Side-chain lessons from a minibinder for a flavin reductase

The starting design is a 78-residue minibinder, modelled with two helices and a long terminal loop against a flavin reductase family protein from an Acidobacteriota bacterium.

Target sequence: MENQRTPPPASAMDPKLFRKAMGCFATGVTIVTTKSEGALYGMTVNSFTSVSLQPMLILVCLANDARTTPAVEARGSFVVNILEEQQVALSNRFAWSEDDRFVNLNYTLNEYDLPVLPGCVAHLVCRVHRVDPGSDHIIVVGEVVKAEFREAAPLLFFRGGYFSLGDNV

Starting binder sequence: MITLKELLEEFKKEYGEEYTEPLMKKVDEEIKKQGSDSFDTRVEAIMQIAQEDEDLFLDFADFAKEKGFEVSSPFLGV

Modelled complex:
Amino acid sequence: MENQRTPPPASAMDPKLFRKAMGCFATGVTIVTTKSEGALYGMTVNSFTSVSLQPMLILVCLANDARTTPAVEARGSFVVNILEEQQVALSNRFAWSEDDRFVNLNYTLNEYDLPVLPGCVAHLVCRVHRVDPGSDHIIVVGEVVKAEFREAAPLLFFRGGYFSLGDNV
Amino acid sequence: MITLKELLEEFKKEYGEEYTEPLMKKVDEEIKKQGSDSFDTRVEAIMQIAQEDEDLFLDFADFAKEKGFEVSSPFLGV
Repeated sequence: MENQRTPPPASAMDPKLFRKAMGCFATGVTIVTTKSEGALYGMTVNSFTSVSLQPMLILVCLANDARTTPAVEARGSFVVNILEEQQVALSNRFAWSEDDRFVNLNYTLNEYDLPVLPGCVAHLVCRVHRVDPGSDHIIVVGEVVKAEFREAAPLLFFRGGYFSLGDNV
Repeated sequence: MITLKELLEEFKKEYGEEYTEPLMKKVDEEIKKQGSDSFDTRVEAIMQIAQEDEDLFLDFADFAKEKGFEVSSPFLGV
């Protein structure tokens, strides 16, 4: 009797339906970068948000099985590179891994000895504040210790595709 | 470590030539268009499928992760 008045169990959800539904939430695109034990790491991430003003916190969700994930934990710091509208190729390069993503890339190392990607709209230099479990991901809460940004249009992601900003509404 | 080229061939064998043909065709077309068979060229073709056949793309992305290949958000929806 009560089953018709309760929400369906979570197990009724289909993973493809979930991923398609998440695609409806338009986001920017970031690449999280770090340097650990002399090697450079980076991965494309759109699971990024602001968390707090005092202290200034953000979070990113990193897949447990990505090579960048243990590097961020071991290093304790990272950069959030917020992509500019033309940077589709850069996004794709860091979303898939076969070999060194940094070869022939004109990156710089900042005063924190962290890789910063060229041409981005913004960079957030973060110190790991807390790491929480998120099942097949970890939730990395970072304290922003430096932010740089420029006047440029961001790369957007929506329903499996890359977009530029349209006109103001 | 499996290369992206080897991964695509394994995907075709596992999921069948008919189902995977749109992806394999897109890869072949992109290689021909660019005159190069590189990792980046193959990734560009794969990402075009995300907009044309999202189910095929998600199946390939899941297969890649199952085989130990790194694939990250936003393309996995998390």

The binder's third and fourth helices gather hydrophobic side chains around target W96. The fourth also faces target K16, R19 and K20, while the loop runs past target A95, F157 and H137. Every structure and binding outcome here comes from computation, with no experimental measurement. Each candidate carries edits to the binder and is compared with the current lead, initially the starting design.

We begin with S72P/S73D. Binder S72 hydrogen-bonds to the backbones of target T44 and A95, while S73 only skims target T44 through S47. The modelled interaction is about as strong as before, and the lead stands. Proline lacks a hydroxyl and a backbone NH, and it trades those bonds for contact with target A95 and W96. D73 hydrogen-bonds to target H137 and the binder shifts, so gains and losses may cancel.

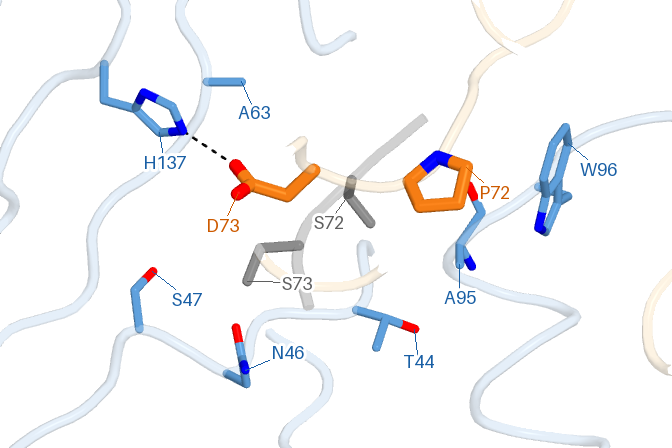
S72P/S73D near target T44, A95, W96 and H137, with old side chains gray, new ones orange and target residues blue. These views use one predicted model apiece and draw its polar contacts as dashes; the description keeps to bonds found in a majority of the models.

In I46V/F75Y, the original I46 touches target W96, and F75 lies against target A95, F157 and Y162. Predicted stability hardly changes, so neither edit is kept. The smaller valine still reaches W96, but the tyrosine leaves its predecessor's partners and only grazes target R19. The contacts do not explain why this costs so little.

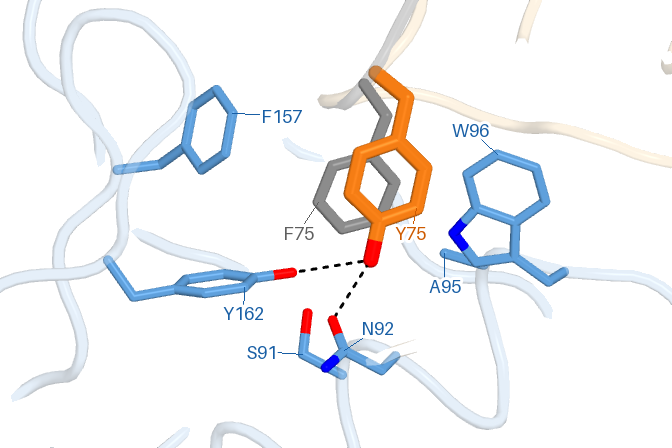
F75Y with target A95, W96, F157 and Y162.

A64L/K65R changes an alanine at the edge of target W96 and a lysine paired with target D65. This leaves the modelled interaction much the same, and the lead unchanged. Arginine preserves the salt bridge. Leucine meets W96 as binder F60 loses it, probably just exchanging one hydrophobic contact for another.

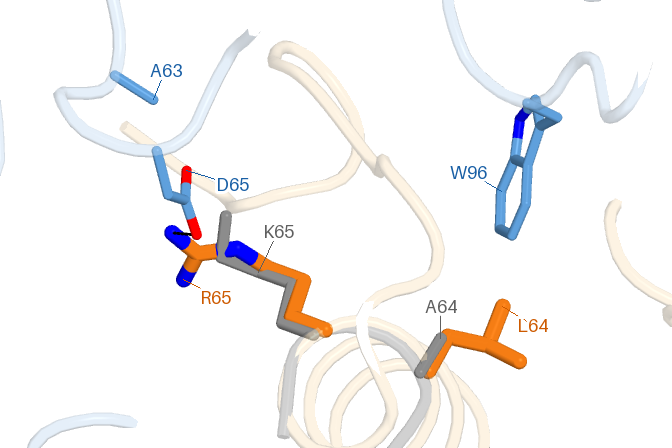
A64L/K65R beside target D65 and W96.

Next comes D59N/E70F. Binder D59 forms a salt bridge with target K16, and E70 bridges target R67 and R101 while bonding to the backbone at target R67 and S97. The complex is predicted to be about equally stable, and the edits are dropped. N59 hydrogen-bonds to K16, and F70 spreads over target M43, A66 and A95 through E98. That broad contact may repay the lost charge pairs.

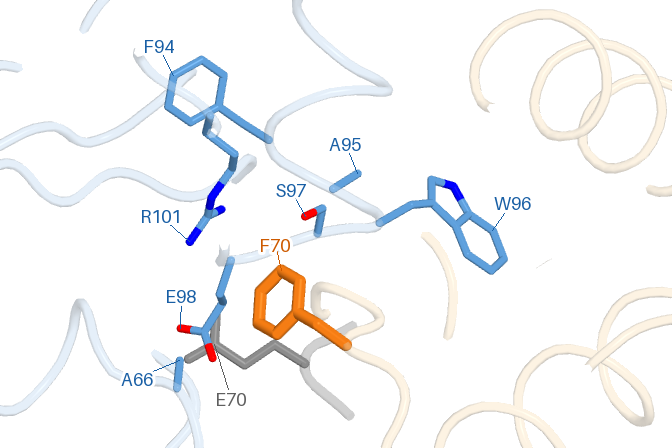
E70F among target A66, A95, W96, S97 and E98.

S73D/P74M alters the lightly engaged S73 and a proline resting on target N46 and F157. The modelled interaction gets stronger, and this candidate becomes the current lead. D73 hydrogen-bonds to target H137, although it sits near the like charge of target D65. M74 keeps the proline's partners and adds target V29, T44 and Y162. Since S73D brought no net gain alongside S72P, the long, flexible methionine filling this site is the likelier cause, though neither edit is tested alone.

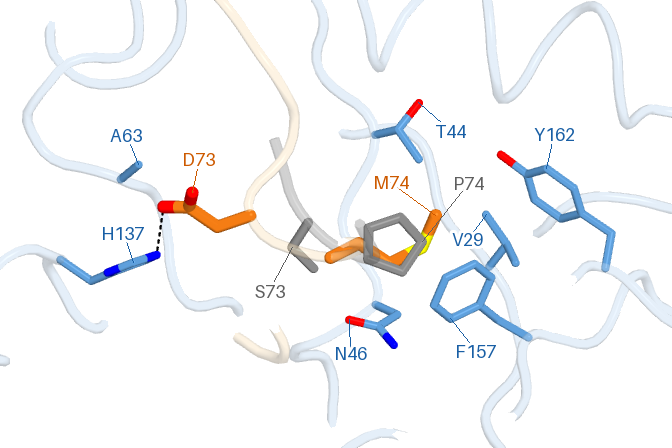
S73D/P74M with target V29, T44, N46, H137, F157 and Y162.

D55Y/F75Y replaces an aspartate paired with target K20 and a phenylalanine now touching target A95, W96 and F157. The pair is predicted to destabilize the complex and is set aside. Y55 contacts target K16 and hydrogen-bonds to target D14. Y75 keeps the ring contacts and adds hydrogen bonds to target R19, N92 and Y162. Binder D62 also loses its salt bridge to R19. Because F75Y was tolerated earlier, the lost charge pairs are the more plausible cost.

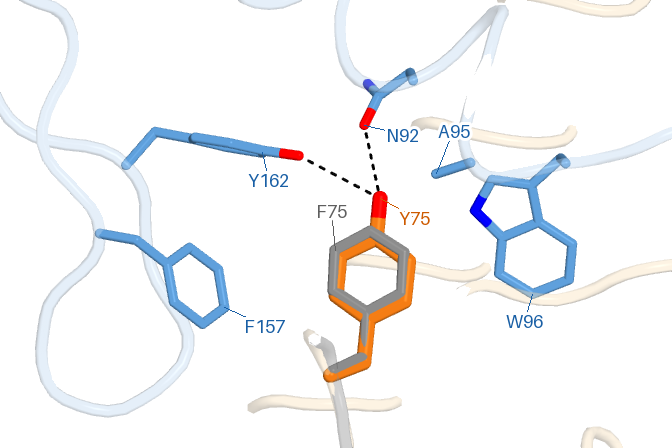
F75Y beside target N92, A95, W96, F157 and Y162.

F39I/I46T/F57H changes three residues that touch target W96, with F39 also reaching target E98. A weaker modelled interaction results, so the lead stays. I39 retains only E98, T46 still meets W96, and H57 scarcely reaches it. Smaller or more polar side chains probably cover the tryptophan less well, but the loss cannot be assigned to one edit.

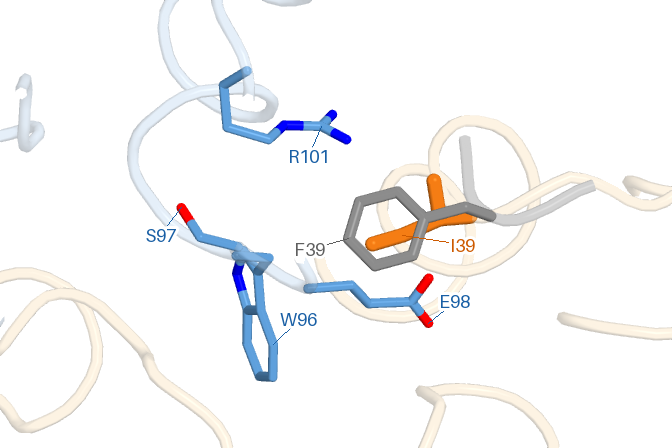
F39I near target W96, S97, E98 and R101.

Consider F69D/V78L. Binder F69 lies along target W96, S97 and E98, while V78 touches target H137 and bonds through its backbone to target S47. Here the modelled interaction weakens, and both edits are discarded. L78 keeps H137 but lacks the S47 bond. D69 only brushes S97, and binder E70 loses its backbone bond there. The ring at 69 may help seat the loop, a job poorly suited to a small acid near target E98.

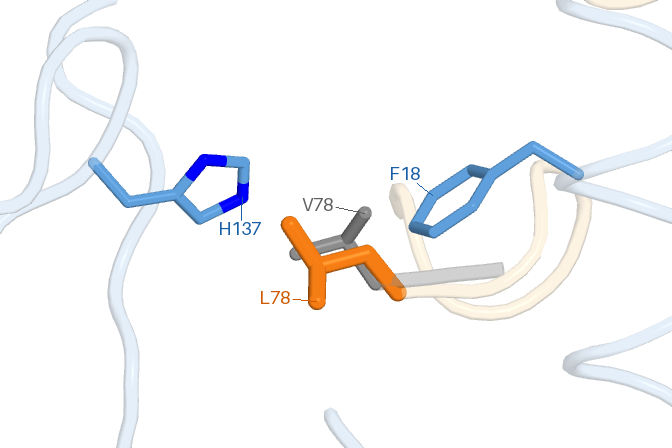
V78L next to target F18 and H137.

In A50E/L58F/D59S, the alanine is marginally in contact with target G160, the leucine touches target K16 and R19, and the aspartate pairs with K16. Predicted stability stays about level, and the lead is retained. E50 reaches G160, F58 touches only R19, and S59 has no lasting partner. A new salt bridge from binder E54 to target K20 may help offset those lost at K16 and R19.

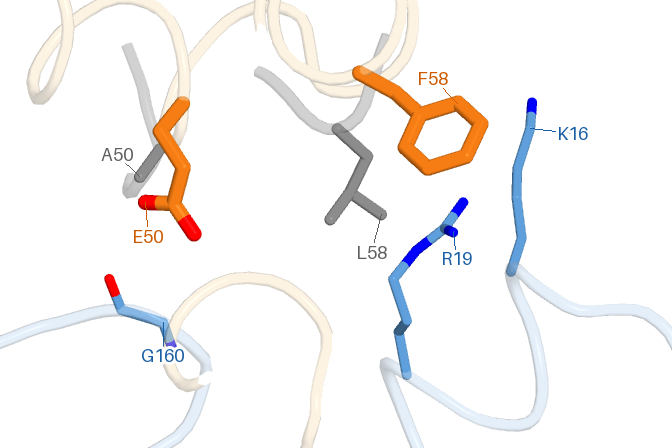
A50E/L58F with target K16, R19 and G160.

T3S/L58F/D59E revisits the same leucine and aspartate, along with a threonine touching target E98. This combination is predicted to stabilize the complex and becomes the current lead. S3 largely withdraws from E98, while F58 lies across target K16, R19 and K20. E59 both touches K16 and keeps the salt bridge. Lysine and arginine have hydrocarbon stems and charged tips, so a ring beside an acid plausibly suits them. L58F gave no net gain in its previous combination, so its neighbors may matter.

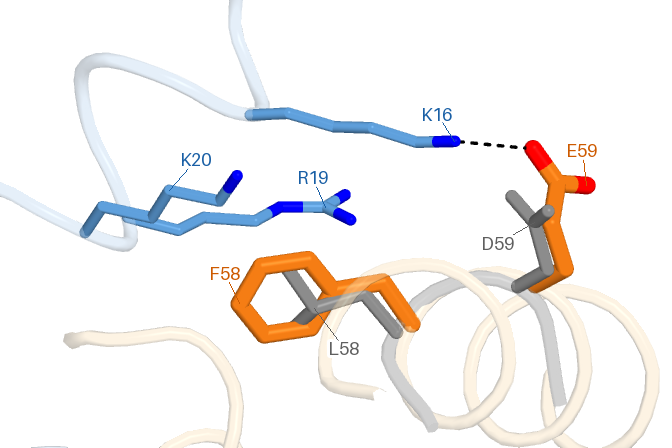
L58F/D59E against target K16, R19 and K20.

Now take F39M/M47Y. Binder F39 spans target W96, S97 and E98, and M47 touches W96. The modelled interaction gets far weaker, and the candidate is rejected. M39 keeps the same partners, but Y47 leaves W96 for target G161 and Y162, hydrogen-bonding to the latter's backbone. The binder's tail also loses contacts with target R19 and S47. A bulky ring at 47 may fit poorly, though the contacts do not fully explain so large a drop.

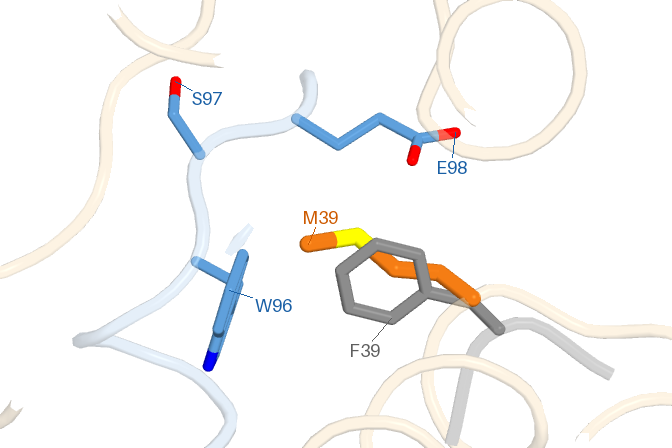
F39M alongside target W96, S97 and E98.

F39L/L76Y changes that phenylalanine again, together with a leucine resting on target R19. The prediction is a more stable complex, making this the current lead. L39 gives up W96 and touches target E98 and R101, while Y76 only grazes target F18 and R19. Elsewhere, binder D40 gains a salt bridge to target R93, M47 reaches target N92, and D55 switches from target K20 to K16. The benefit may come from this resettling more than from either new side chain.

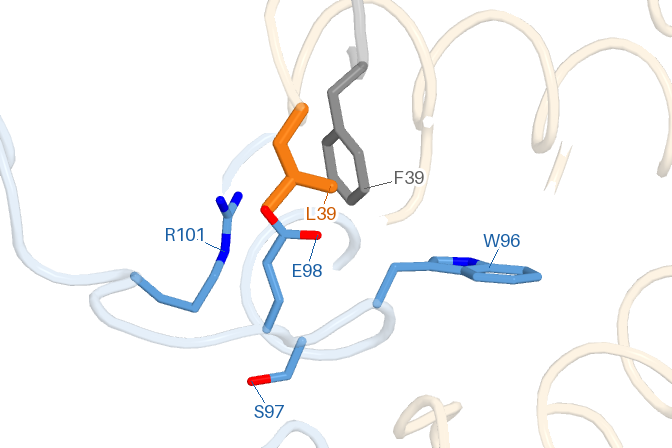
F39L with target W96, S97, E98 and R101.

With M1V/V43I/A61T, the old residues are a methionine skimming target R67, S97 and E98, a valine against target N92 and W96, and an alanine just reaching W96. These edits weaken the modelled interaction and are not kept. V1 has no steady contact, I43 keeps the valine's partners, and T61 hydrogen-bonds to target R19. However, the recently gained contacts of binder D40, M47 and D55 disappear. Extra bulk near W96 may nudge the helices out of place.

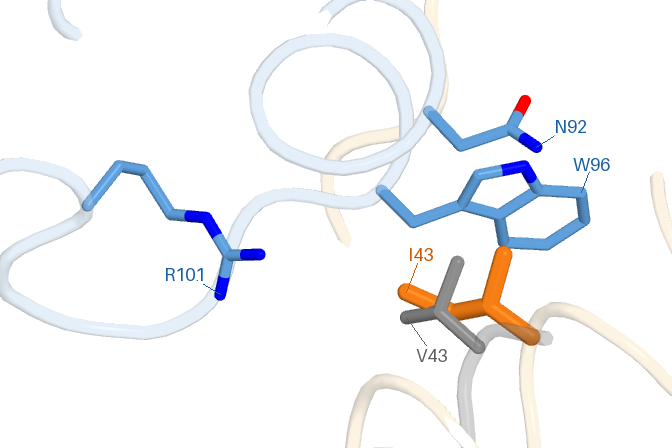
V43I near target N92, W96 and R101.

D40W/F58W replaces an aspartate bridging target R93 and R101 and a phenylalanine now touching only target R19. Destabilization is predicted, and the lead holds. W40 rests on R93, and W58 covers target K16, R19 and K20. Tryptophan offers more surface but no negative charge, so losing the salt bridges at 40 probably outweighs the added contact.

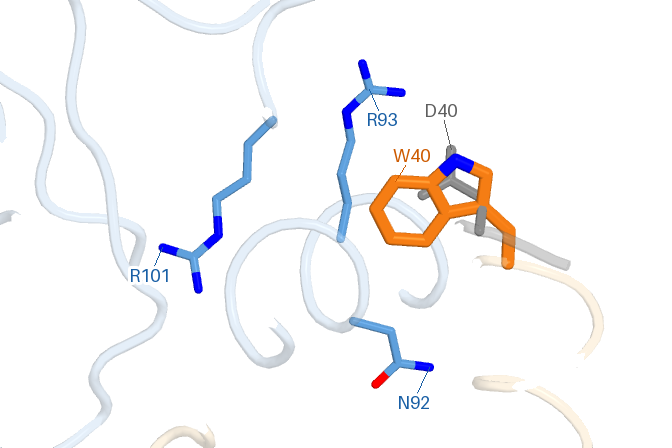
D40W beside target N92, R93 and R101.

In L4V/F57L, binder L4 makes a backbone hydrogen bond to target E98, and F57 touches target W96. The complex is predicted to lose stability, so the edits go no further. V4 preserves the bond, but L57 leaves W96 for target G160. The salt bridges from binder D40 to target R93 and from binder D55 to target K16 also vanish. As histidine at 57 likewise accompanied a loss, phenylalanine seems better suited to holding W96.

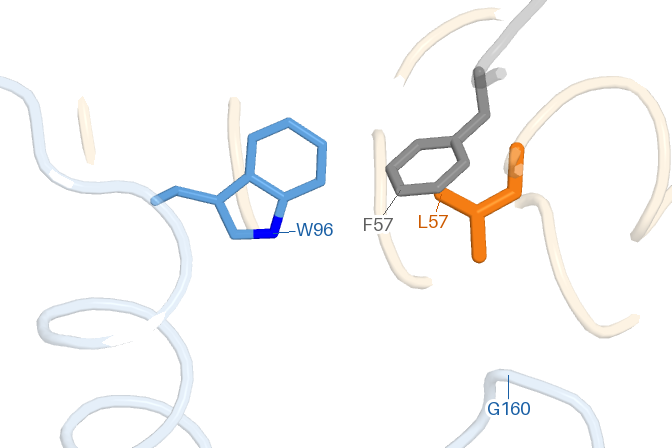
F57L with target W96 and G160.

S3T/L39K restores threonine where serine hardly reaches target E98, and replaces a leucine touching target E98 and R101. The modelled interaction strengthens, and this candidate takes the lead. T3 remains peripheral. K39 keeps contact with E98, hydrogen-bonds to the backbones of target R93 and W96, and forms a salt bridge with target D100. Its charged tip suits these oxygen-rich partners, making lysine the likely contributor, although it is not tested alone.

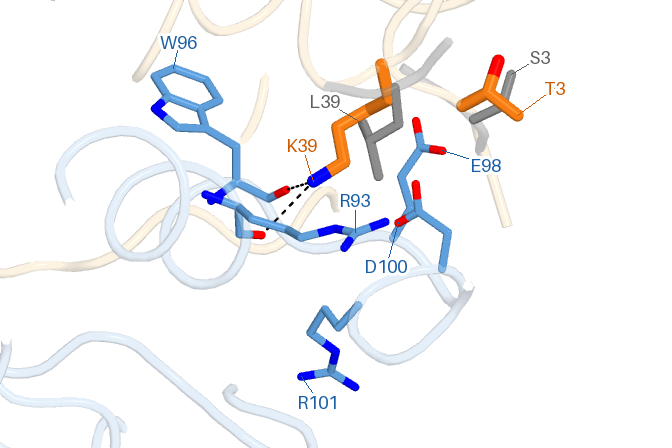
S3T/L39K with target R93, W96, E98, D100 and R101.

This lead is the best design overall, with a confidently modelled interface and a predicted interaction far stronger than at the start. It carries F39K/L58F/D59E/S73D/P74M/L76Y.

Final binder sequence: MITLKELLEEFKKEYGEEYTEPLMKKVDEEIKKQGSDSKDTRVEAIMQIAQEDEDLFFEFADFAKEKGFEVSDMFYGV

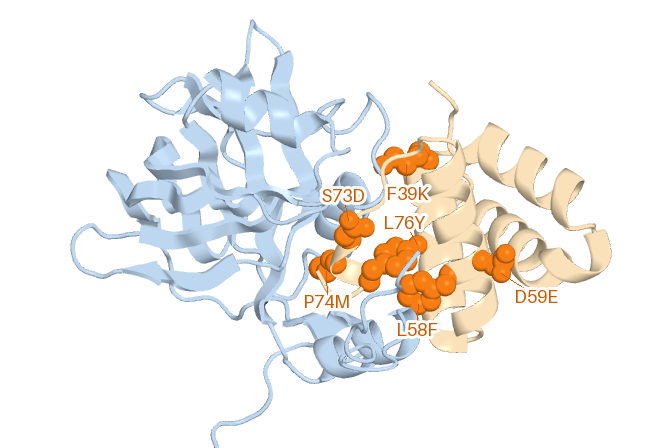
The whole final complex, with the target pale blue, the binder pale orange and side chains that differ from the start as orange spheres.

The predictions favor a hydrophobic collar around target W96, built from binder V43, I46, M47, F57, F60, F69 and V71. In the loop, they favor a long, flexible hydrophobic residue at binder 74 to reach target V29, F157 and Y162, with an aromatic at 75 and an aspartate at 73 able to bond to target H137. Binder S72 and E70 tie the loop to the target backbone, although replacements were tolerated at both.

Around this core, the predictions favor matched charges: lysine at binder 39 for target D100 and nearby backbone oxygens, an acid at 40 for target R93, and acids at 54 and 55 for target K20 and K16. Phenylalanine at 58 suits target R19. The glutamate at 59 accompanied a gain, but its salt bridge is absent from the final model.

The changes to avoid, judging from edits tested in combination, are removing the phenylalanines at binder 57 or 69, placing tyrosine at 47, and trading the acids at 40 or 55 for aromatic rings. Added contacts often fail to improve predicted binding when they come at the expense of W96 coverage or a salt bridge.